Client: The target is the Glyoxalase/Bleomycin resistance protein/Dioxygenase superfamily protein from Flavobacterium. The structures and binding results here are all computed, the results being estimates from predicted interfaces, and nothing has been measured.

Target sequence: MFLRVARHTNDLERIENFYVDVLGFERLGGFEHHNNYDGVFIGKPGLEWHFEFTQSQVVAKHTFDEDDVMVLYPKTIVDYDKLVHKLTQHNITVIPSLNPFWNENGKMIQDPDGYRIVISPLKAVISEIE

Starting binder sequence: MFTFTVDGYEVIAKPWKRKGEDYYRLYVYDENGEEVIKAWYLKLPEEVIKEQAAEDFYEHYIYSQ

Computed backbone of the complex, before any changes:
Amino acid sequence: MFLRVARHTNDLERIENFYVDVLGFERLGGFEHHNNYDGVFIGKPGLEWHFEFTQSQVVAKHTFDEDDVMVLYPKTIVDYDKLVHKLTQHNITVIPSLNPFWNENGKMIQDPDGYRIVISPLKAVISEIE
Amino acid sequence: MFTFTVDGYEVIAKPWKRKGEDYYRLYVYDENGEEVIKAWYLKLPEEVIKEQAAEDFYEHYIYSQ
């Protein structure tokens, strides 16, 4: 099954730069449409899922529950440590989770629109250095 | 460079480099020759780009008209 996670934003460049420069995703494509939506597709080539972020003249209204989260599982401990280091480099604040499970099993952050993301080592394997 | 059609719209895809990455830039024209959408995709095989671009063009333009 393919998955597209589509979200509207008020600052396409800011959200794009966060997912690419901080979280390490790639720009897969995008579009510009006169008097309609501009969009960007963000993910990694070969995955069966990606994000779409859109912007228009209609203001995005973001109402997120504090328990609404996306969990990202780096595949290796090295990748997890690199990602956590990137959070520090970009001054991304780790916040507490209402669900105590995530305080013990990951790092909770917010993207520029306030959406909560957990970076979790729970599925990471120890990889040999190549 | 390559061209294709989607639902009667002509699409022209040109190589495009942005921030050190290779893409195709797509220009979509209606039956009157007017540009209706600009798009871009990571430089992948033409068949993959044609399929993805057609799906996105239907979603974001044709079905929204």

Client: Tell me plainly whether K19->W + W40->T + Y41->L + L42->F helps or harms the binder's binding. K19 is in a loop near the target's R27, a like charge. The others are on strand 4: W40 covers the target's R27, G29, G30 and V40 and pairs backbone to backbone with G30, Y41 rests on F41, and L42 packs against L28 and pairs with its backbone.

Consultant: Harms, and by a wide margin in the predictions. The model gives no dependable placement for this variant, so its new contacts can't be read. Losing two aromatic side chains, W40 and Y41, may be part of it, but four swaps made together can't be told apart. The start remains the running best.

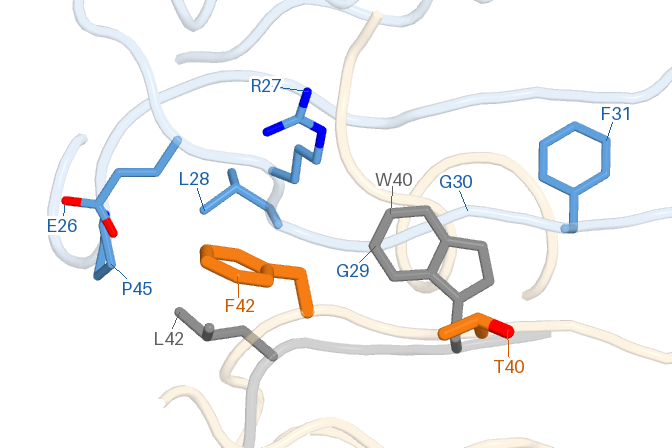
Close-up of W40->T and L42->F laid onto the earlier design's pose, with the old side chains in gray, the new ones in orange and target residues E26, R27, L28, G29, G30, F31 and P45 in blue. Only one of the repeated predictions is pictured each time, with dashes for its possible hydrogen bonds; only those that persist from model to model count as bonds in the text.

Client: Please excuse the basic question, but what does E59->R do to affinity for the target? E59 is on the binder's helix, in a salt bridge with the target's R4 but close to E52, another acid.

Consultant: It reduces it, by prediction. The swap reverses the charge, so the likely cost is the R4 salt bridge, with a new like charge facing R4. A partnership with E52 was conceivable, but the modelled pose is too uncertain to show one. The start stays in place.

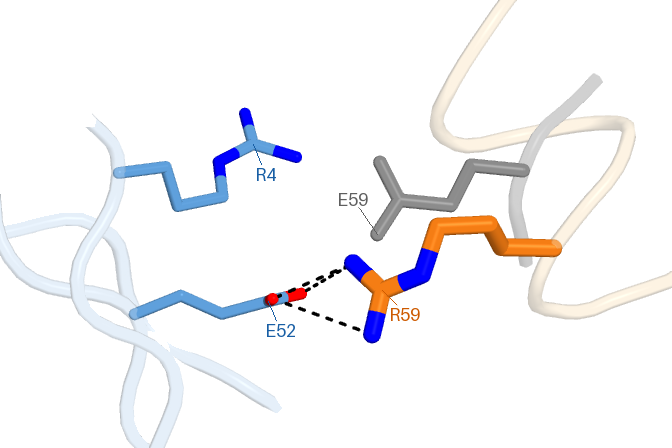
Close-up of E59->R with the target's R4 and E52.

Client: Say we engineered K38->A + L42->M + D56->R + S64->R into the binder. Gain, loss, or no real change in binding? K38 pairs with the backbone of the target's E32, and L42 with L28, which it also packs against. D56, on the helix, forms a salt bridge with R4 and touches F41. S64, in a loop, has no lasting contact.

Consultant: A large predicted loss. Again there is no pose to trust. D56->R puts a positive charge where an acid had met the target's R4, which probably hurts, though the group doesn't isolate it. None of the four is kept.

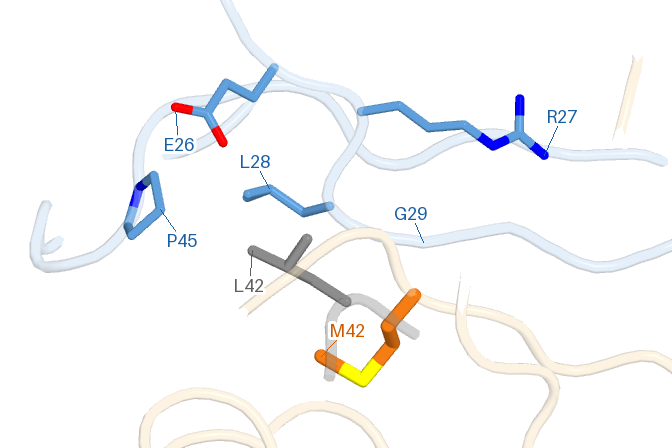
Close-up of L42->M with the target's E26, R27, L28, G29 and P45.

Client: How does Y61->P change affinity for the target? Y61 is on the helix and lies against the target's H33.

Consultant: It probably lowers it. The variant's placement is unclear, so the fate of the H33 contact is unknown. Proline removes the aromatic ring and tends to disrupt helices, and either could account for the drop. Y61 stays.

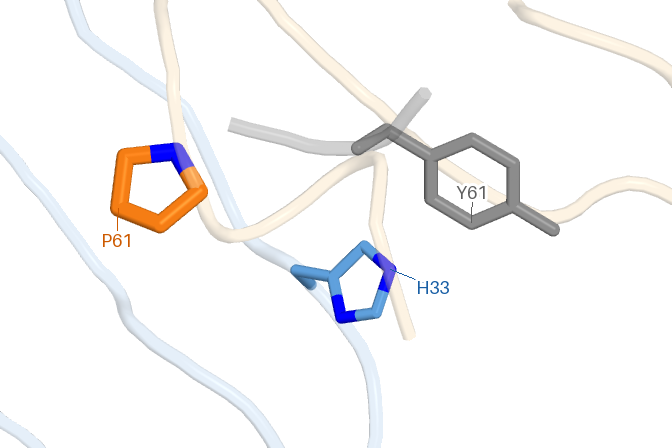
Close-up of Y61->P laid onto the earlier design's pose, with the target's H33.

Client: Would swapping the running best for the R18->V + Y23->A + L42->F + E59->R variant improve our hit against the target? R18, on strand 2, forms a salt bridge with the target's E16, with R27 close by. Y23, on strand 3, only grazes R27. L42 still packs on L28 and pairs with its backbone, and E59 still bridges to R4 near E52.

Consultant: No, a predicted setback. The model can't settle on an interface here either. R18->V gives up a charge that had a partner in E16, a plausible cost, but the swaps came as a set and the blame can't be divided. The start is still the one to beat.

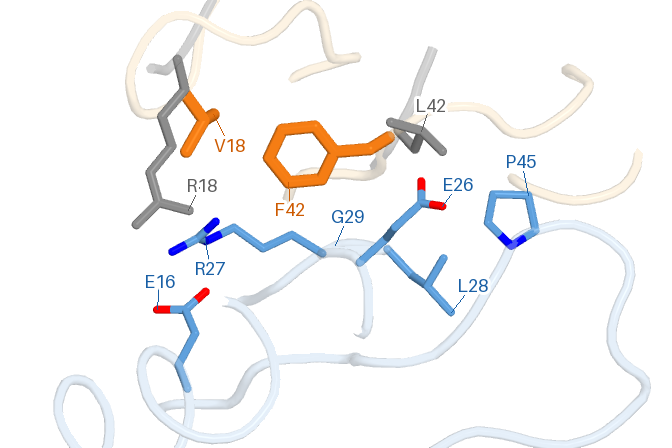
Close-up of L42->F and R18->V with the target's E16, E26, R27, L28, G29 and P45.

Client: Tell me plainly whether L42->F, on its own, helps or harms the binder's binding. The leucine packs on the target's L28 and pairs with its backbone.

Consultant: Harms, according to the model. This time the swap stands alone, so the drop belongs to it. Phenylalanine is also greasy, so its bulk is the likelier problem, but without a confident pose that stays a guess. L42 is retained.

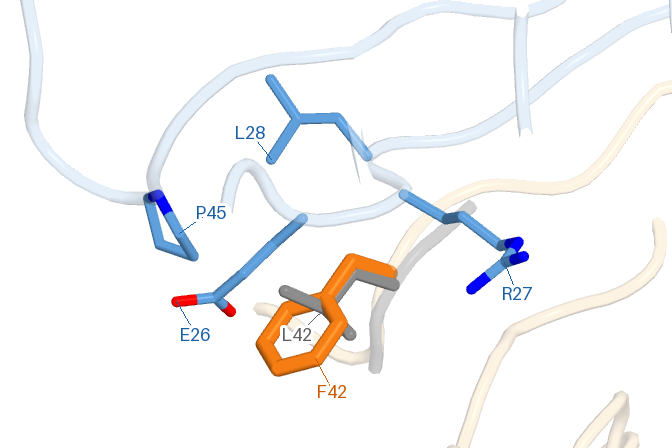
Close-up of L42->F with the target's E26, R27, L28 and P45.

Client: Please excuse the basic question, but what does L42->Q do to affinity for the target? It is the same leucine, against L28.

Consultant: It raises it, and the predicted gain is large. Q42 keeps the backbone pairing and the packing on L28, and adds contact with R27 and a hydrogen bond to E26. K19 now leans on R27 as well. A polar side chain probably suits this spot because it can satisfy E26 while still covering L28. L42->Q is carried forward in the new running best.

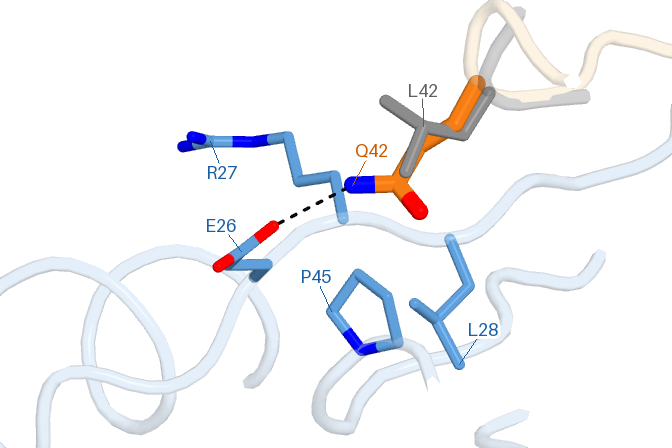
Close-up of L42->Q with the target's E26, R27, L28 and P45.

Client: Say we engineered A39->F into the binder. Gain, loss, or no real change in binding? A39 is on strand 4, a small side chain against the target's F31.

Consultant: A gain, by prediction. F39 still packs on F31, presumably offering it a larger, aromatic surface. K38 also picks up contact with E32, while H60 lets go of F41. A39->F joins L42->Q in the running best.

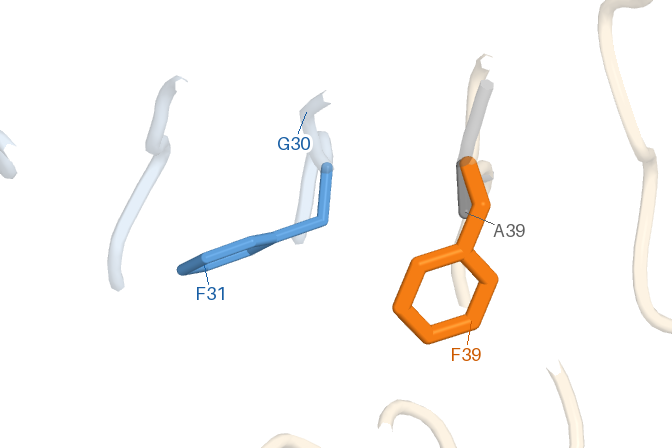
Close-up of A39->F with the target's G30 and F31.

Client: How does D56->L change affinity for the target? D56 bridges to the target's R4 and touches F41.

Consultant: It probably lowers it a great deal. L56 keeps the F41 contact, and H60 regains its own, yet the salt bridge to R4 is gone. Leucine can't answer R4's positive charge, which is the likely reason. D56 stays.

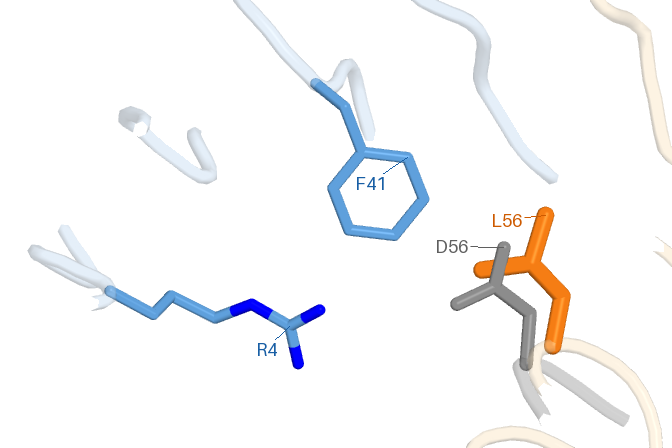
Close-up of D56->L with the target's R4 and F41.

Client: Would swapping the running best for the K38->V + Q42->M + E59->R + H60->V variant improve our hit against the target? K38 pairs with the backbone of E32 and packs on it. Q42 has its hydrogen bond to E26 and its contacts with R27 and L28. E59 bridges to R4 near E52. H60 packs on F31, and its backbone bonds to H33.

Consultant: Yes, a predicted improvement. V38 keeps the backbone pairing, and V60 keeps F31. M42 gives up E26 and R27 but holds L28 and reaches P45. R59 now bridges to E52 and lies along R4 despite the like charge, while D56 loses its salt bridge to R4. The new E52 pairing may help, but E59->R failed alone on the start, so the gain belongs to the group. All four swaps are carried forward.

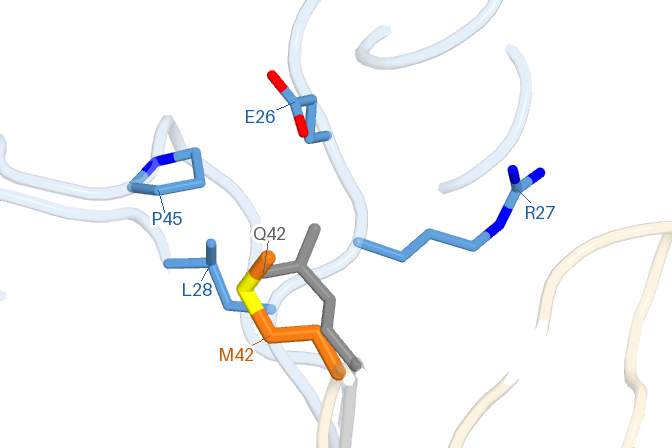
Close-up of Q42->M with the target's E26, R27, L28 and P45.

Client: Tell me plainly whether R25->L helps or harms the binder's binding. R25, on strand 3, forms a salt bridge with the target's E32.

Consultant: Harms, the predictions say. L25 finds no lasting contact, and although I37 gains one with F31, that doesn't make up the difference. The likely cause is that E32 loses its opposite charge. R25 is kept.

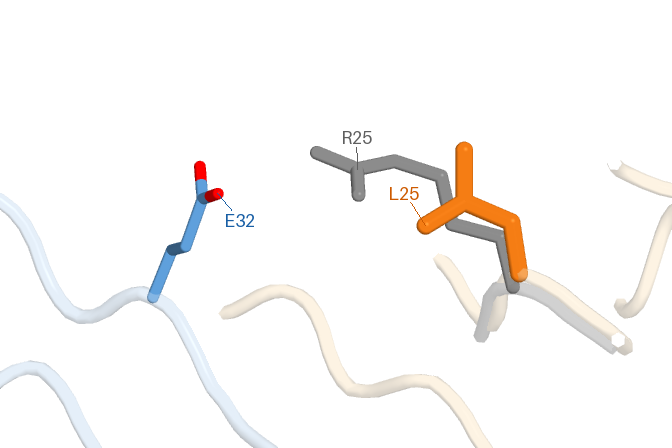
Close-up of R25->L with the target's E32.

Client: Please excuse the basic question, but what does Y41->R do to affinity for the target? Y41 packs on the target's F41.

Consultant: It reduces it sharply, by prediction. R41 still touches F41, so the contact list alone doesn't explain the size of the fall. A charged chain is probably a poorer partner for that ring than an aromatic one. Y41 remains.

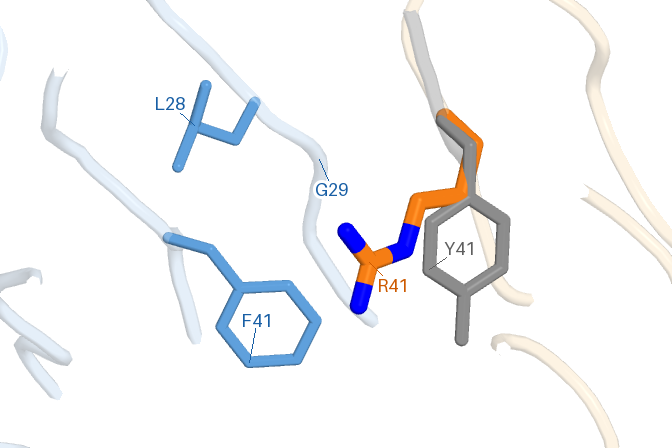
Close-up of Y41->R with the target's L28, G29 and F41.

Client: Say we engineered F39->W into the binder. Gain, loss, or no real change in binding? F39 packs on F31.

Consultant: A large loss in the predictions. That is surprising on contacts alone: W39 holds F31 and adds F41, and E35 gains a hydrogen bond to H34. Perhaps tryptophan is simply too big here, but the contacts don't show it. F39 stays.

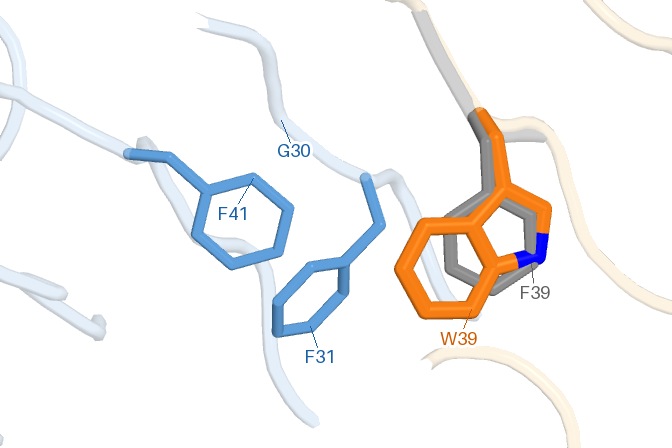
Close-up of F39->W with the target's G30, F31 and F41.

Client: How does V36->Y + I37->Y + V38->Y + D56->I change affinity for the target? V36 just brushes H33, I37 packs on H33, V38 pairs with the backbone of E32, and D56 now touches only F41.

Consultant: It probably lowers it severely. No believable pose comes back. Three bulky tyrosines in a row may crowd the strand, but the loss of D56's charge is mixed in, so the cause stays open. The running best is unchanged.

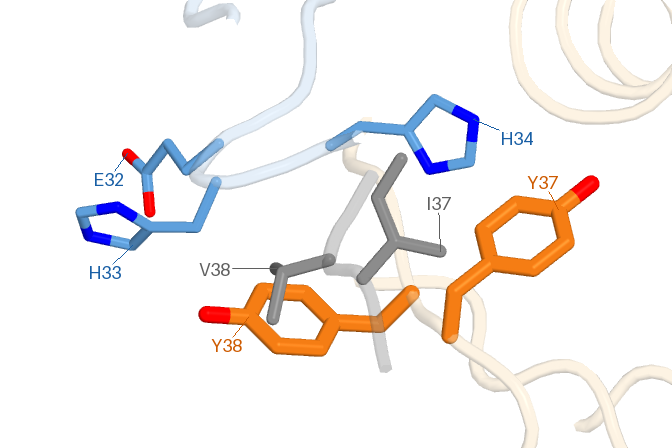
Close-up of V38->Y and I37->Y with the target's E32, H33 and H34.

Client: Would swapping the running best for the R59->Y variant improve our hit against the target? R59 bridges to E52 and lies along R4.

Consultant: No, a setback by prediction. Y59 touches both residues and hydrogen-bonds to E52, and D56 recovers its salt bridge with R4, but Y41 loses F41. A neutral tyrosine likely makes a weaker partner for E52 than a full positive charge. R59 is kept.

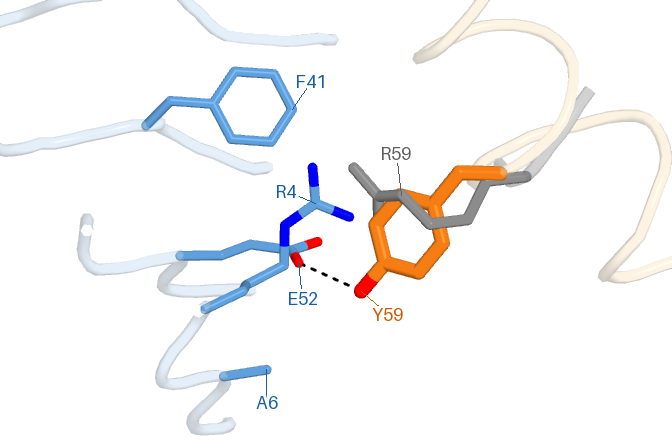
Close-up of R59->Y with the target's R4, A6, F41 and E52.

Client: Tell me plainly whether M42->L helps or harms the binder's binding. M42 pairs with the backbone of L28 and packs on L28 and P45.

Consultant: Harms, in the model's estimate. L42 keeps everything at L28 but loses P45, and a new hydrogen bond from E35 to H34 doesn't compensate. Leucine's shorter side chain is the probable reason. M42 stays.

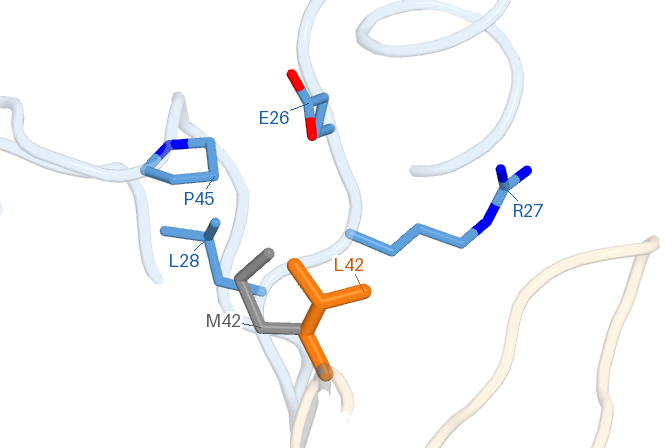
Close-up of M42->L with the target's E26, R27, L28 and P45.

Client: Please excuse the basic question, but what does Y41->N do to affinity for the target? Y41 is the tyrosine on F41.

Consultant: It reduces it greatly, by prediction. The whole pose shifts. N41's side chain bonds to the backbone of R27, and the residue pairs with and packs on L28, but F41 is abandoned. I37 also loses H33, and Y23 loses R27. Asparagine has no ring to offer F41, a likely part of the cost. Y41 holds its place.

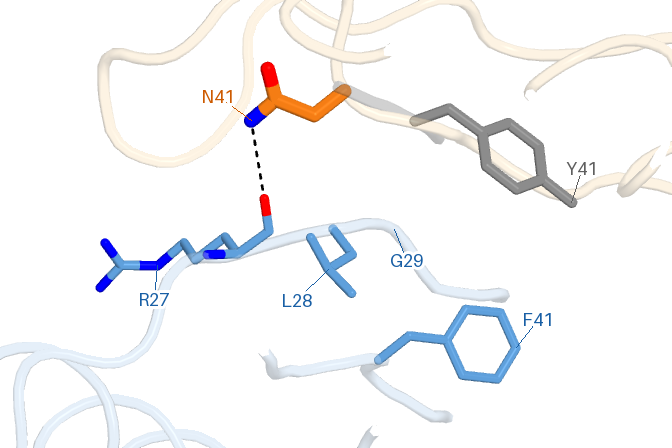
Close-up of Y41->N with the target's R27, L28, G29 and F41.

Client: Say we engineered V38->K + F39->T + R59->Q + V60->S into the binder. Gain, loss, or no real change in binding? V38 pairs with the backbone of E32, F39 and V60 pack on F31, and R59 bridges to E52 beside R4.

Consultant: A large predicted loss. K38 adds a salt bridge with E32, and D56 regains one with R4. Against that, T39 keeps only a smaller side chain on F31, S60 has no steady contact, Q59 trades the E52 bridge for a hydrogen bond to R4, and Y61 loses H33. Less greasy cover over F31 probably matters, though the four swaps can't be separated. None is adopted.

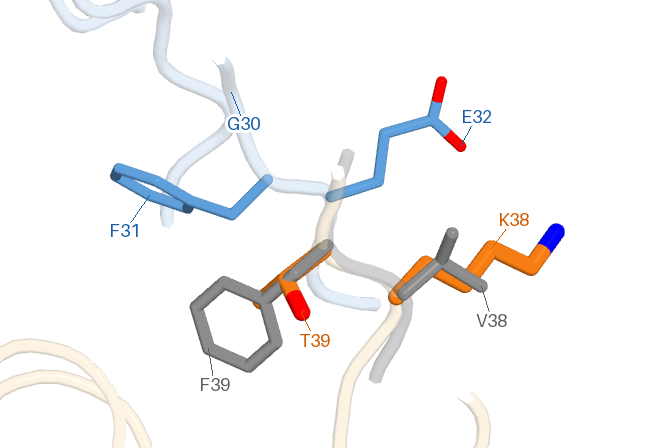
Close-up of V38->K and F39->T with the target's G30, F31 and E32.

Client: So which design finishes on top, and what does this target want from a binder?

Consultant: The best is the start plus K38->V, A39->F, L42->M, E59->R and H60->V, predicted to bind far better than the start.

Final binder sequence: MFTFTVDGYEVIAKPWKRKGEDYYRLYVYDENGEEVIVFWYMKLPEEVIKEQAAEDFYRVYIYSQ

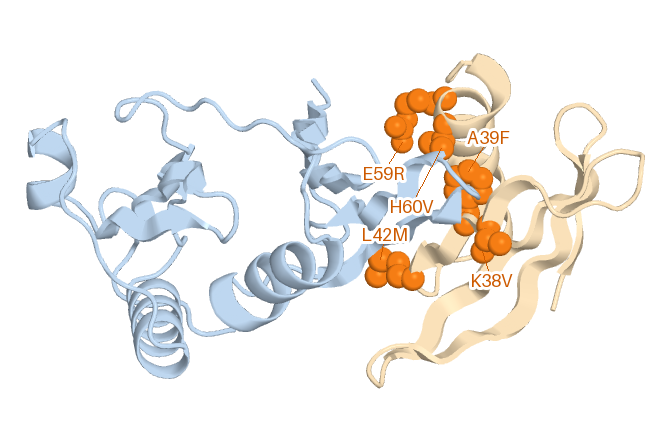
The whole final complex, with the target in pale blue, the binder in pale orange and the side chains that differ from the start as orange spheres.

Consultant: The predictions favor a strand 4 that pairs with the target's backbone at L28, G30 and E32 while its side chains cover the surface. Position 41 wants an aromatic for F41: arginine and asparagine each fail badly alone. Position 39 favors phenylalanine against F31, over both alanine and the larger tryptophan. Position 42 wants a long, flexible side chain over L28. Glutamine beats leucine early on, methionine beats leucine later, and phenylalanine fails, but glutamine and methionine are never compared in isolation. W40 covers R27 and the glycines, though its removal is tested only within a group.

Around that strand, charges should find opposites. R25 answers E32, and losing it hurts. R18 sits with E16, and K19 with E13 in the final model, but neither is tested alone. On the helix, keep D56 near R4 and F41, since leucine there is costly. Arginine at 59 suits E52 only in the later background, as it fails alone on the start. Valine at 60 covers F31, and valine at 38 keeps the pairing with E32, but both arrived in a group, so their own worth is uncertain. Y61 belongs against H33, and proline should be avoided there.

The broader caution is that more contacts don't guarantee a better prediction: the tryptophan at 39 gains some and still falls far behind.